The binder covered a patch of helix and loop on a bacterial 4-oxalocrotonate tautomerase-like domain-containing protein, where separate stretches of the chain brought together charged, polar and aliphatic residues. All structures and outcomes described here were computed, and none was measured.

Target sequence: MPLMYVNYPEDTFTQEAIDKLAMQLTNFGEDAEKIPKTPYLFSTTWVYFRPYPKELVFHGGKSGGRNVISLEVNVFEGGLDYAAKKEFYKKATDAIAEATGMPKDKRRPVYILFRDVPDINWGFFGNIIAINDLLVASEDEEPI

Starting antibody Fv: VH: QVQLQESGPGLVKPSETLSLTCTVSGFSITSAVLHWVRQAPGKGLEWLGVIALIEKTNYNTPFTSRLTISVDTSKNQFSLKLSSVTAADTAVYYCARSYFTYFDHWGQGTLVTVSS VL: EIVLTQSPDFQSVTPKEKVTITCRASQSVDSNLHWYQQKPDQSPKLLIKHASELASGIPSRFSGSGSGTDFTLTINSLEAEDAATYYCQQWYKLPVTFGQGTKLEIK

Folding the sequences together gives this model.
């Protein structure tokens, strides 16, 4: 049930690439949490694509940044160990790079940042929600 | 220091209702997902049911008509009621807290004997 | 309902030997398979979570492996204090289920 934000320069992705990448990131995030992929639980992973005007994307202090992309991932604290995060970094970087259409012989300037968020710092449907509340609900709840 | 402690009568007559309370400390019951698990003498572990933070319950299929799990947030307690008991309900009853899909803390257990 | 079948039901073992206990699920549980130790007159104690992750404070002689349907708990050098009953447990799908247990005794 990760909450994800993809920050990128405008026009980096086609709509088809965005649709594919959103599904891939959802699967990678749910695999990393080691929770069942019920329709309800799958629907609790959200991915937002946040385009920036190219002139507002800087690297090295210079504007016009191309293909510099960051992924912010908010997860329940304690859900992902070192190995799960390492695997996620590899799979997500590969998927993002493919989605950009960048040549395979170029560096992949992708930042991925995890935020391990304690249970009490999660609000959902107006309540403090632990991951297990979602696990119990998923047996008979409609997808969001 | 997380603690769970079962309490209730150790003897219940057949056809009556078994009623147990679990008192928790070291965490707020409003931030937890809580279960009842039982173990008949010399037998394995049997999951009875769960109550989630939003008070949604799920009961193991054999118990759906007889089992009620409820919470009292003012007392930091949750309870089990099992109606129409028989000798087959004689067991050690555990309350337990889950984290993700595993049980991270268990009570000490309380033996309940169903006998005339 | 997901049935967990452990093997063996009972094993008498010599200290310092390697012990292997298996758990087979009737359908895939991915890595949602956990192991517990229960000594006589005590509550269960978590040993292994998510098939292979040692719980806090558990000695490194314990290890777990597997995914999908076939899982193994290993005690690499058995100690006398490891005499107990061992249970596997899943919550990939409700209801939560446990294996029937494997009792280890010291020769």
């Amino acid at each position: 049930m990760p909450l994800m934000y993809v920050n990128y320069p405008e026009d980096t992705f086609t709509q088809e690439a965005i649709d594919k990448l959103a599904m891939q990131l959802t699967n990678f995030g749910e695999d990393a949490e080691k929770i069942p992929k019920t329709p309800y639980l799958f629907s609790t992973t959200w991915v937002y694509f946040r385009p920036y005007p190219k002139e507002l994307v800087f690297h090295g202090g210079k504007s016009g940044g191309r293909n510099v992309i960051s992924l912010e991932v908010n997860v329940f604290e304690g859900g992902l160990d070192y190995a799960a995060k390492k695997e996620f970094y590899k799979k997500a970087t590969d998927a993002i790079a493919e989605a950009t259409g960048m040549p395979k012989d170029k560096r992949r300037p992708v930042y991925i940042l995890f935020r391990d968020v304690p249970d009490i710092n999660w609000g959902f449907f107006g309540n403090i929600i632990a991951i297990n509340d979602l696990l119990v609900a998923s047996e008979d709840e409609e997808p969001i | 220091q997380v603690q769970l402690q079962e309490s209730g009568p150790g003897l219940v007559k057949p056809s009556e209702t078994l009623s147990l309370t679990c008192t928790v400390s070291g965490f707020s019951i409003t931030s937890a997902v809580l279960h009842w698990v039982r173990q008949a003498p010399g037998k394995g572990l049997e999951w009875l049911g769960v109550i989630a933070l939003i008070e949604k319950t799920n009961y193991n299929t054999p118990f759906t008509s007889r089992l009620t799990i409820s919470v009292d947030t003012s007392k930091n307690q949750f309870s089990l009621k099992l109606s129409s008991v028989t000798a087959a309900d004689t067991a050690v009853y555990y309350c337990a807290r889950s984290y993700f899909t595993y049980f991270d803390h268990w009570g000490q257990g309380t033996l309940v004997t169903v006998s005339s | 309902e997901i049935v967990l079948t452990q093997s063996p039901d009972f094993q008498s073992v010599t200290p310092k030997e390697k012990v292997t206990i298996t758990c087979r699920a009737s359908q895939s549980v991915d890595s949602n398979l956990h192991w517990y130790q229960q000594k006589p007159d005590q509550s269960p104690k978590l040993l292994i979570k998510h098939a292979s992750e040692l719980a806090s404070g558990i000695p490194s002689r314990f290890s777990g492996s597997g995914s999908g349907t076939d899982f193994t708990l290993t005690i690499n050098s058995l100690e006398a204090e490891d005499a107990a009953t061992y249970y596997c447990q899943q919550w990939y799908k409700l209801p939560v289920t446990f294996g029937q247990g494997t009792k280890l005794e010291i020769k």

Binder residues carry the prefix H: for the heavy chain or L: for the light chain and are numbered sequentially along each. Unprefixed residues belong to the target. Each variant was compared with its parent, the best design up to that point.

The first variant changed L:glutamate 53 to aspartate in CDR-L2. The starting design could not be placed reliably on the target, so the glutamate had no assignable contacts. Applied to the parent, the edit was predicted to be neutral for binding and was not kept. With the shorter acid, the placement remained uncertain.

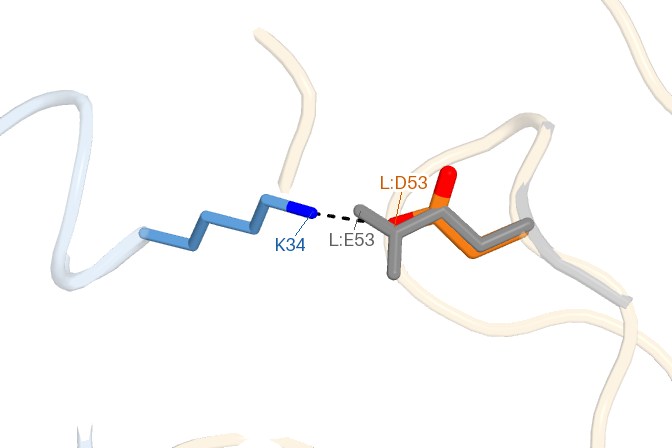
The edit of L:glutamate 53 to aspartate near Lys34, with the old binder laid onto the new pose, the old side chain in gray, the new one in orange and target residues in blue. The close-ups each come from a single predicted structure, whose polar contacts are dashed; the description keeps to bonds found in a majority of the models.

In CDR-L3, the next variant changed L:leucine 94 to histidine, again at a residue with no known partners. The edit seemed to hurt predicted binding and was dropped. Neither design had a dependable pose from which to read a cause.

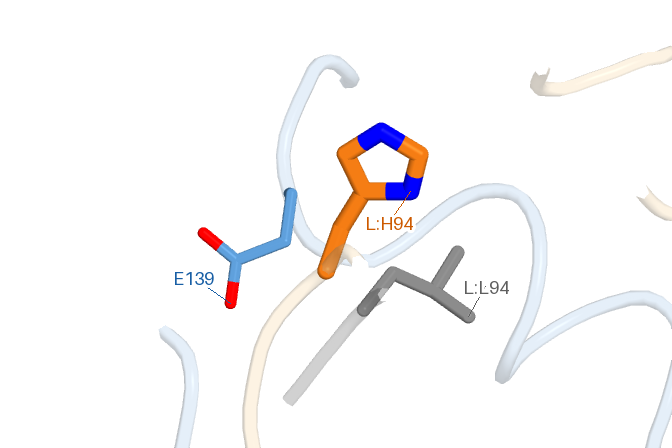
The edit of L:leucine 94 to histidine, shown with Glu139.

Another variant changed H:phenylalanine 100 to lysine in CDR-H3, where the ring's contacts were likewise undefined. This edit was expected to make binding much tighter, and the variant became the parent. A defined pose emerged in which H:Lys100 hydrogen-bonded to the backbones of Glu33 and Gly79, lay against Ile35 and Gly79, and bonded through its own backbone to Asn132. Lysine carries a charged donor on a long, flexible stem, and may have settled the loop by reaching carbonyl oxygens that phenylalanine could not satisfy.

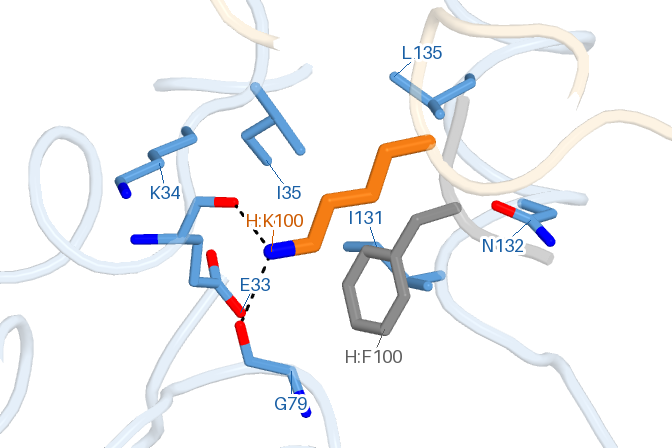
The edit of H:phenylalanine 100 to lysine, shown with Glu33, Ile35, Gly79 and Asn132.

The edits H:lysine 100 to threonine and L:asparagine 32 to glutamate were then combined. The lysine had linked Glu33 and Gly79, while the CDR-L1 asparagine had rested on Pro36. Scoring placed the variant far below the parent, and it could no longer be positioned with confidence. Threonine was probably too short to replace the lysine's bonds, and an acid may have suited the proline surface poorly, but the two effects were not separated.

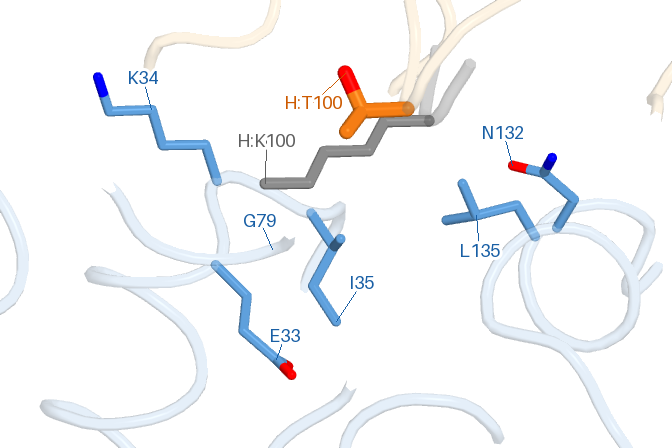
The edit of H:lysine 100 to threonine, shown with Glu33, Ile35, Gly79 and Asn132.

The next variant paired H:valine 33 to asparagine, in CDR-H1, with H:lysine 100 to leucine. The valine had touched Asn132 and Val136, and the lysine had held the Glu33 and Gly79 backbones. Together the edits were predicted to disfavor binding, and the parent stood. H:Asn33 bonded to the Asn132 backbone but left Val136, while H:Leu100 kept only the backbone bond to Asn132. H:Lys56 also stopped packing against Val136. The new hydrogen bond apparently did not repay these losses.

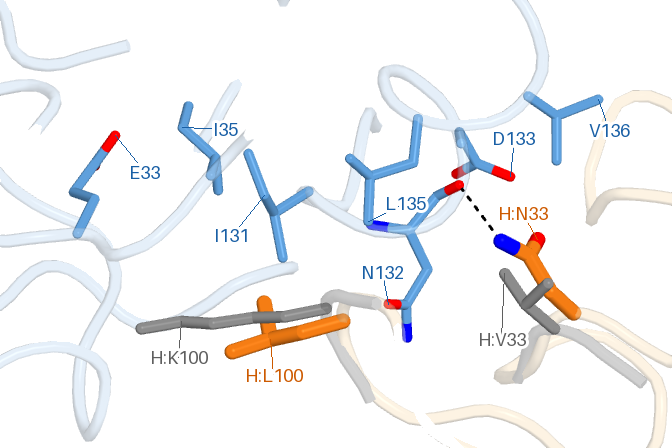
The edits of H:lysine 100 to leucine and H:valine 33 to asparagine, shown with Glu33, Ile35, Asn132 and Val136.

A further variant joined H:tyrosine 99 to asparagine, in CDR-H3, with L:leucine 94 to lysine. The tyrosine had bonded to the Gly78 backbone, and the leucine had met Glu139 through packing and a backbone hydrogen bond. The pair seemed to do little to predicted binding and was not kept. L:Lys94 preserved the Glu139 contacts and added a salt bridge to Asp140, whereas H:Asn99 only grazed Asn132. The bridge from H:Lys56 to Glu141 disappeared, as did light-chain contacts with Pro36 and Leu135, so gains and losses may have cancelled.

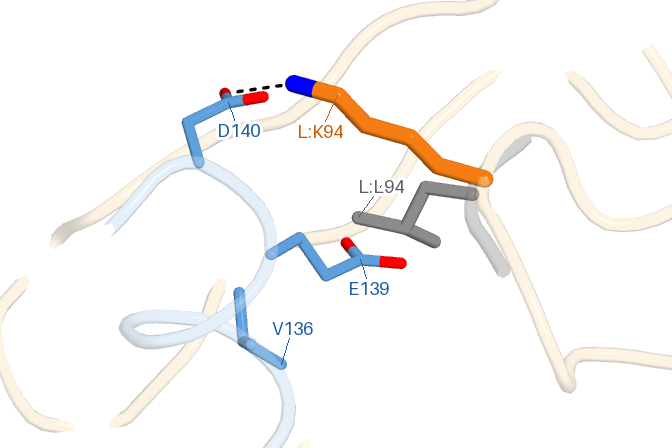
The edit of L:leucine 94 to lysine, shown with Val136, Glu139 and Asp140.

Next came H:valine 33 to tyrosine with H:leucine 53 to lysine. The valine had sat against Asn132 and Val136, and the CDR-H2 leucine had lain on Asp133 and bonded to it through the backbone. These edits were expected to make binding much weaker and were discarded. No reliable pose remained. A tyrosine may have been too bulky for the valine's space, although neither edit was tested alone.

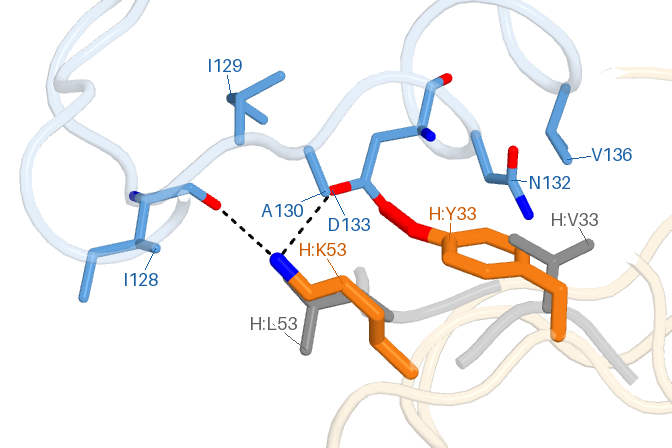
The edits of H:valine 33 to tyrosine and H:leucine 53 to lysine, shown with Ile128, Asn132, Asp133 and Val136.

The edit H:lysine 100 to leucine was then made by itself, replacing the side chain that contacted Glu33, Ile35 and Gly79. The calculation ranked it below the parent, which was retained. Only the backbone bond to Asn132 survived, suggesting that in this parent leucine offered nothing in exchange for the lysine's interactions.

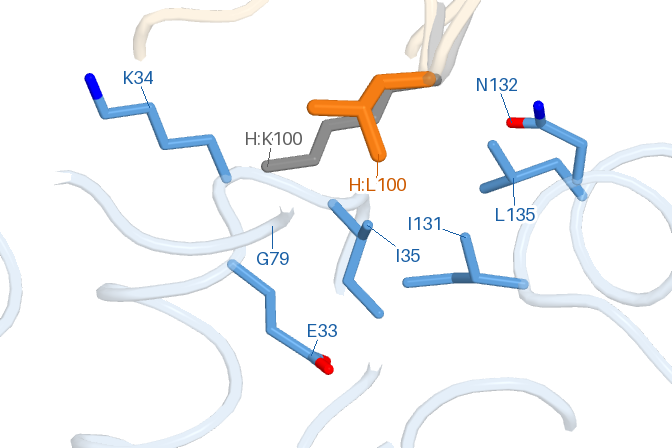
The edit of H:lysine 100 to leucine, shown with Glu33, Ile35, Gly79 and Asn132.

Another variant combined H:leucine 53 to serine with L:asparagine 32 to phenylalanine, at residues that had touched Asp133 and Pro36, respectively. Applied to the parent, the pair was predicted to favor binding, and both edits were carried forward. H:Ser53 kept the backbone bond to Asp133 and added one from its hydroxyl, while L:Phe32 spread across Lys34, Ile35 and Pro36. The bridge from H:Lys56 to Glu141 was lost. A hydroxyl suits a carboxylate and an aromatic ring suits proline, so either edit or both could have been responsible.

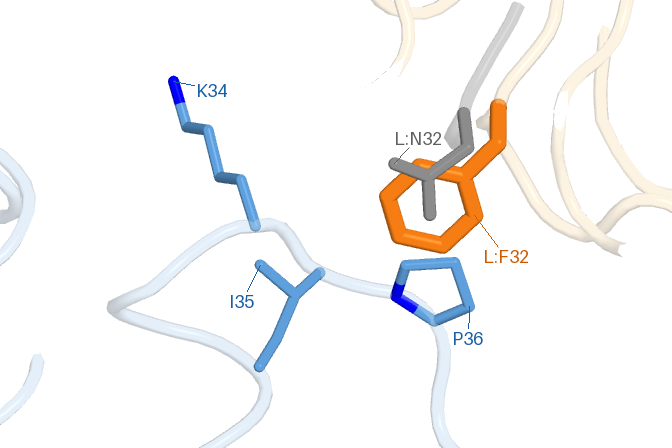
The edit of L:asparagine 32 to phenylalanine, shown with Lys34, Ile35 and Pro36.

In CDR-H2, H:alanine 52 to asparagine replaced a methyl group that lay against Asp133 and Val136. The edit seemed to help predicted binding, and the variant became the parent. H:Asn52 retained both contacts and reached the Asp133 backbone with a hydrogen bond. Nearby, H:Ile54 met Ile129, and H:Lys56 bonded to the Val136 backbone and regained Glu141, although some contacts with Val136, Ala137 and Glu139 lapsed elsewhere. The amide may have seated the whole loop more favorably.

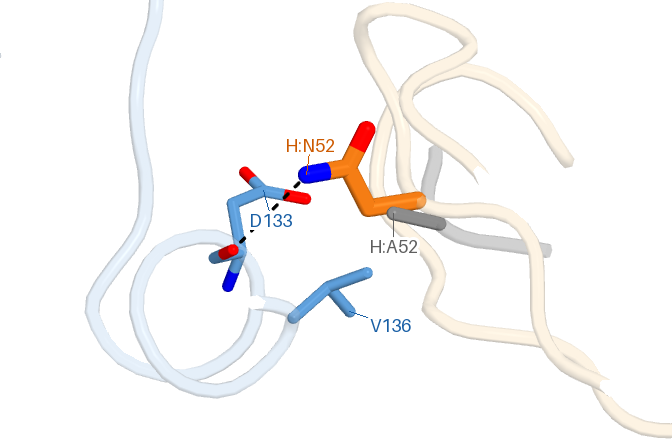
The edit of H:alanine 52 to asparagine, shown with Asp133 and Val136.

At the same position, H:asparagine 52 to serine exchanged the amide bonded to Asp133 for a hydroxyl. Binding was expected to be weaker, and asparagine was kept. Serine still touched Asp133 and Val136 but lacked the hydrogen bond. H:Ile54 left Ile129, and H:Lys56 traded its Val136 bond for contacts with Ala137 and Asp140. Both alanine and serine were plausibly too short to bond to the target backbone.

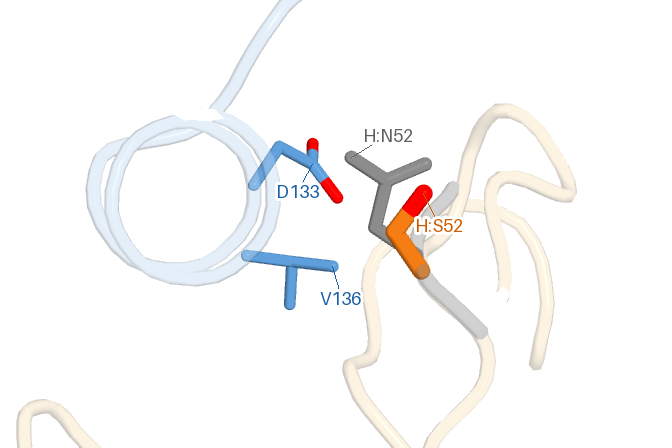
The edit of H:asparagine 52 to serine, shown with Asp133 and Val136.

The edit L:phenylalanine 32 to histidine altered the ring covering Lys34, Ile35 and Pro36. Scoring placed it about level with the parent, so phenylalanine stayed. Histidine covered the same residues and added a hydrogen bond to the Ile35 backbone. A flat ring may have mattered more here than the extra bond, which would have had to compete with water.

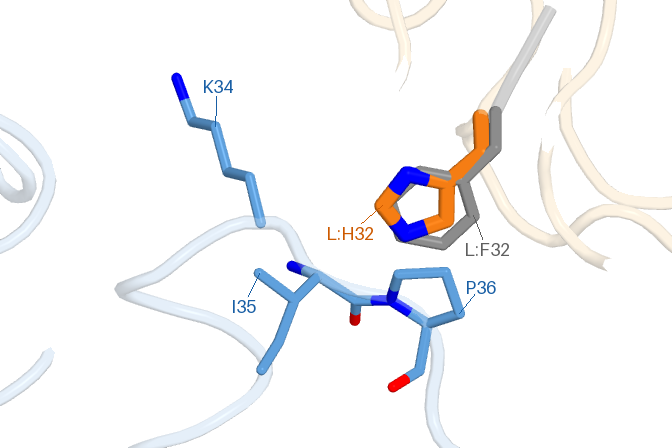
The edit of L:phenylalanine 32 to histidine, shown with Lys34, Ile35 and Pro36.

The edit H:lysine 100 to leucine was also made in the current parent, where the lysine still bonded to the Glu33 and Gly79 backbones. Here it was predicted to be neutral for binding and was not adopted. Leucine gave up those bonds and kept the one to Asn132, but now nestled against Phe76 and Leu135. This hydrophobic contact, absent from the earlier leucine variants, may explain why the same edit fared differently in a different parent.

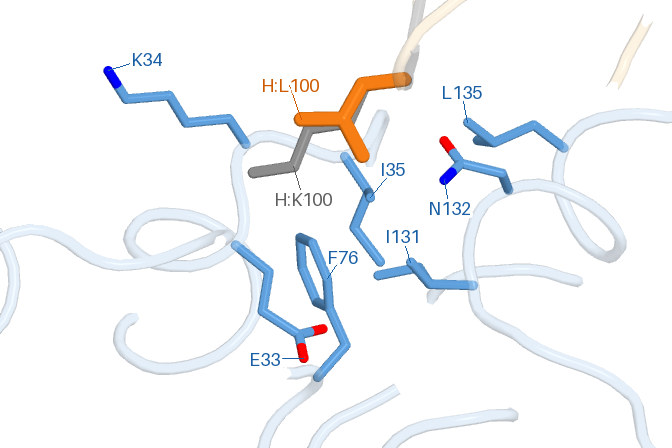
The edit of H:lysine 100 to leucine, shown with Glu33, Phe76, Asn132 and Leu135.

The edit H:serine 53 to arginine replaced the hydroxyl bonded to Asp133. It seemed to leave predicted binding about the same, and serine was retained. Arginine kept the backbone bond, formed salt bridges with Asp119 and Asp133 and lay along Ile128. The cost of ordering and desolvating a long, charged side chain may have offset these additions.

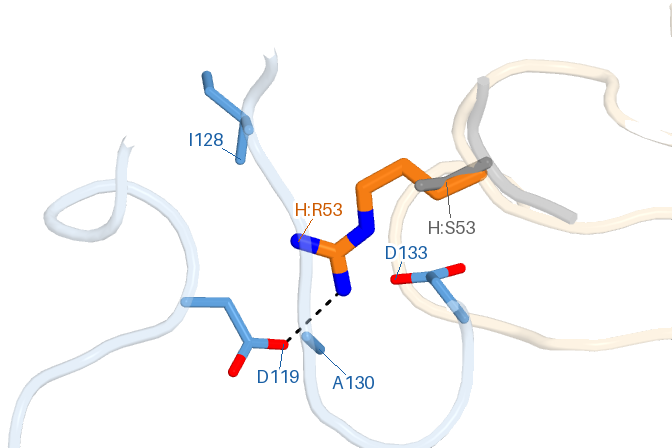
The edit of H:serine 53 to arginine, shown with Asp119, Ile128, Ala130 and Asp133.

The best design overall carried H:alanine 52 to asparagine, H:leucine 53 to serine, H:phenylalanine 100 to lysine and L:asparagine 32 to phenylalanine. It ranked far above the start in predicted binding, and its interface was modelled with moderate confidence.

Final design: VH: QVQLQESGPGLVKPSETLSLTCTVSGFSITSAVLHWVRQAPGKGLEWLGVINSIEKTNYNTPFTSRLTISVDTSKNQFSLKLSSVTAADTAVYYCARSYKTYFDHWGQGTLVTVSS VL: EIVLTQSPDFQSVTPKEKVTITCRASQSVDSFLHWYQQKPDQSPKLLIKHASELASGIPSRFSGSGSGTDFTLTINSLEAEDAATYYCQQWYKLPVTFGQGTKLEIK

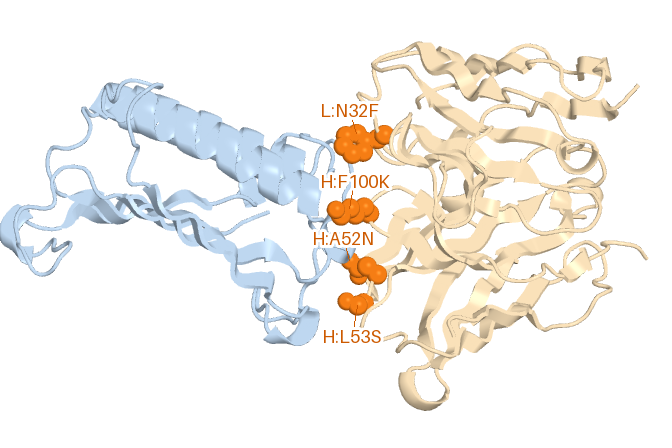
The whole final complex, with the target in pale blue, the binder in pale orange and the side chains that differ from the start as orange spheres.

Against this target, the predictions favored hydrogen-bond donors long enough to reach its backbone: lysine at H:100 for Glu33 and Gly79, and asparagine at H:52 for Asp133. They also favored, as a pair, a ring at L:32 over Lys34 to Pro36 and a polar partner for Asp133 at H:53. Histidine served about as well as phenylalanine at the former, and arginine about as well as serine at the latter. Around these positions, the model placed H:Val50, L:Leu94 and L:Trp91 on the hydrophobic Val136 and Leu135, with salt bridges from H:Lys56 to Glu141, L:Lys93 to Glu139 and L:Glu53 to Lys34.

The predictions disfavored alanine or serine at H:52, phenylalanine at H:100 and, in the starting design, histidine at L:94. Leucine at H:100 was tolerated only where it found Phe76 and Leu135. The combinations most clearly to avoid were H:Thr100 with L:Glu32 and H:Tyr33 with H:Lys53, and extra salt bridges did not by themselves ensure better predicted binding.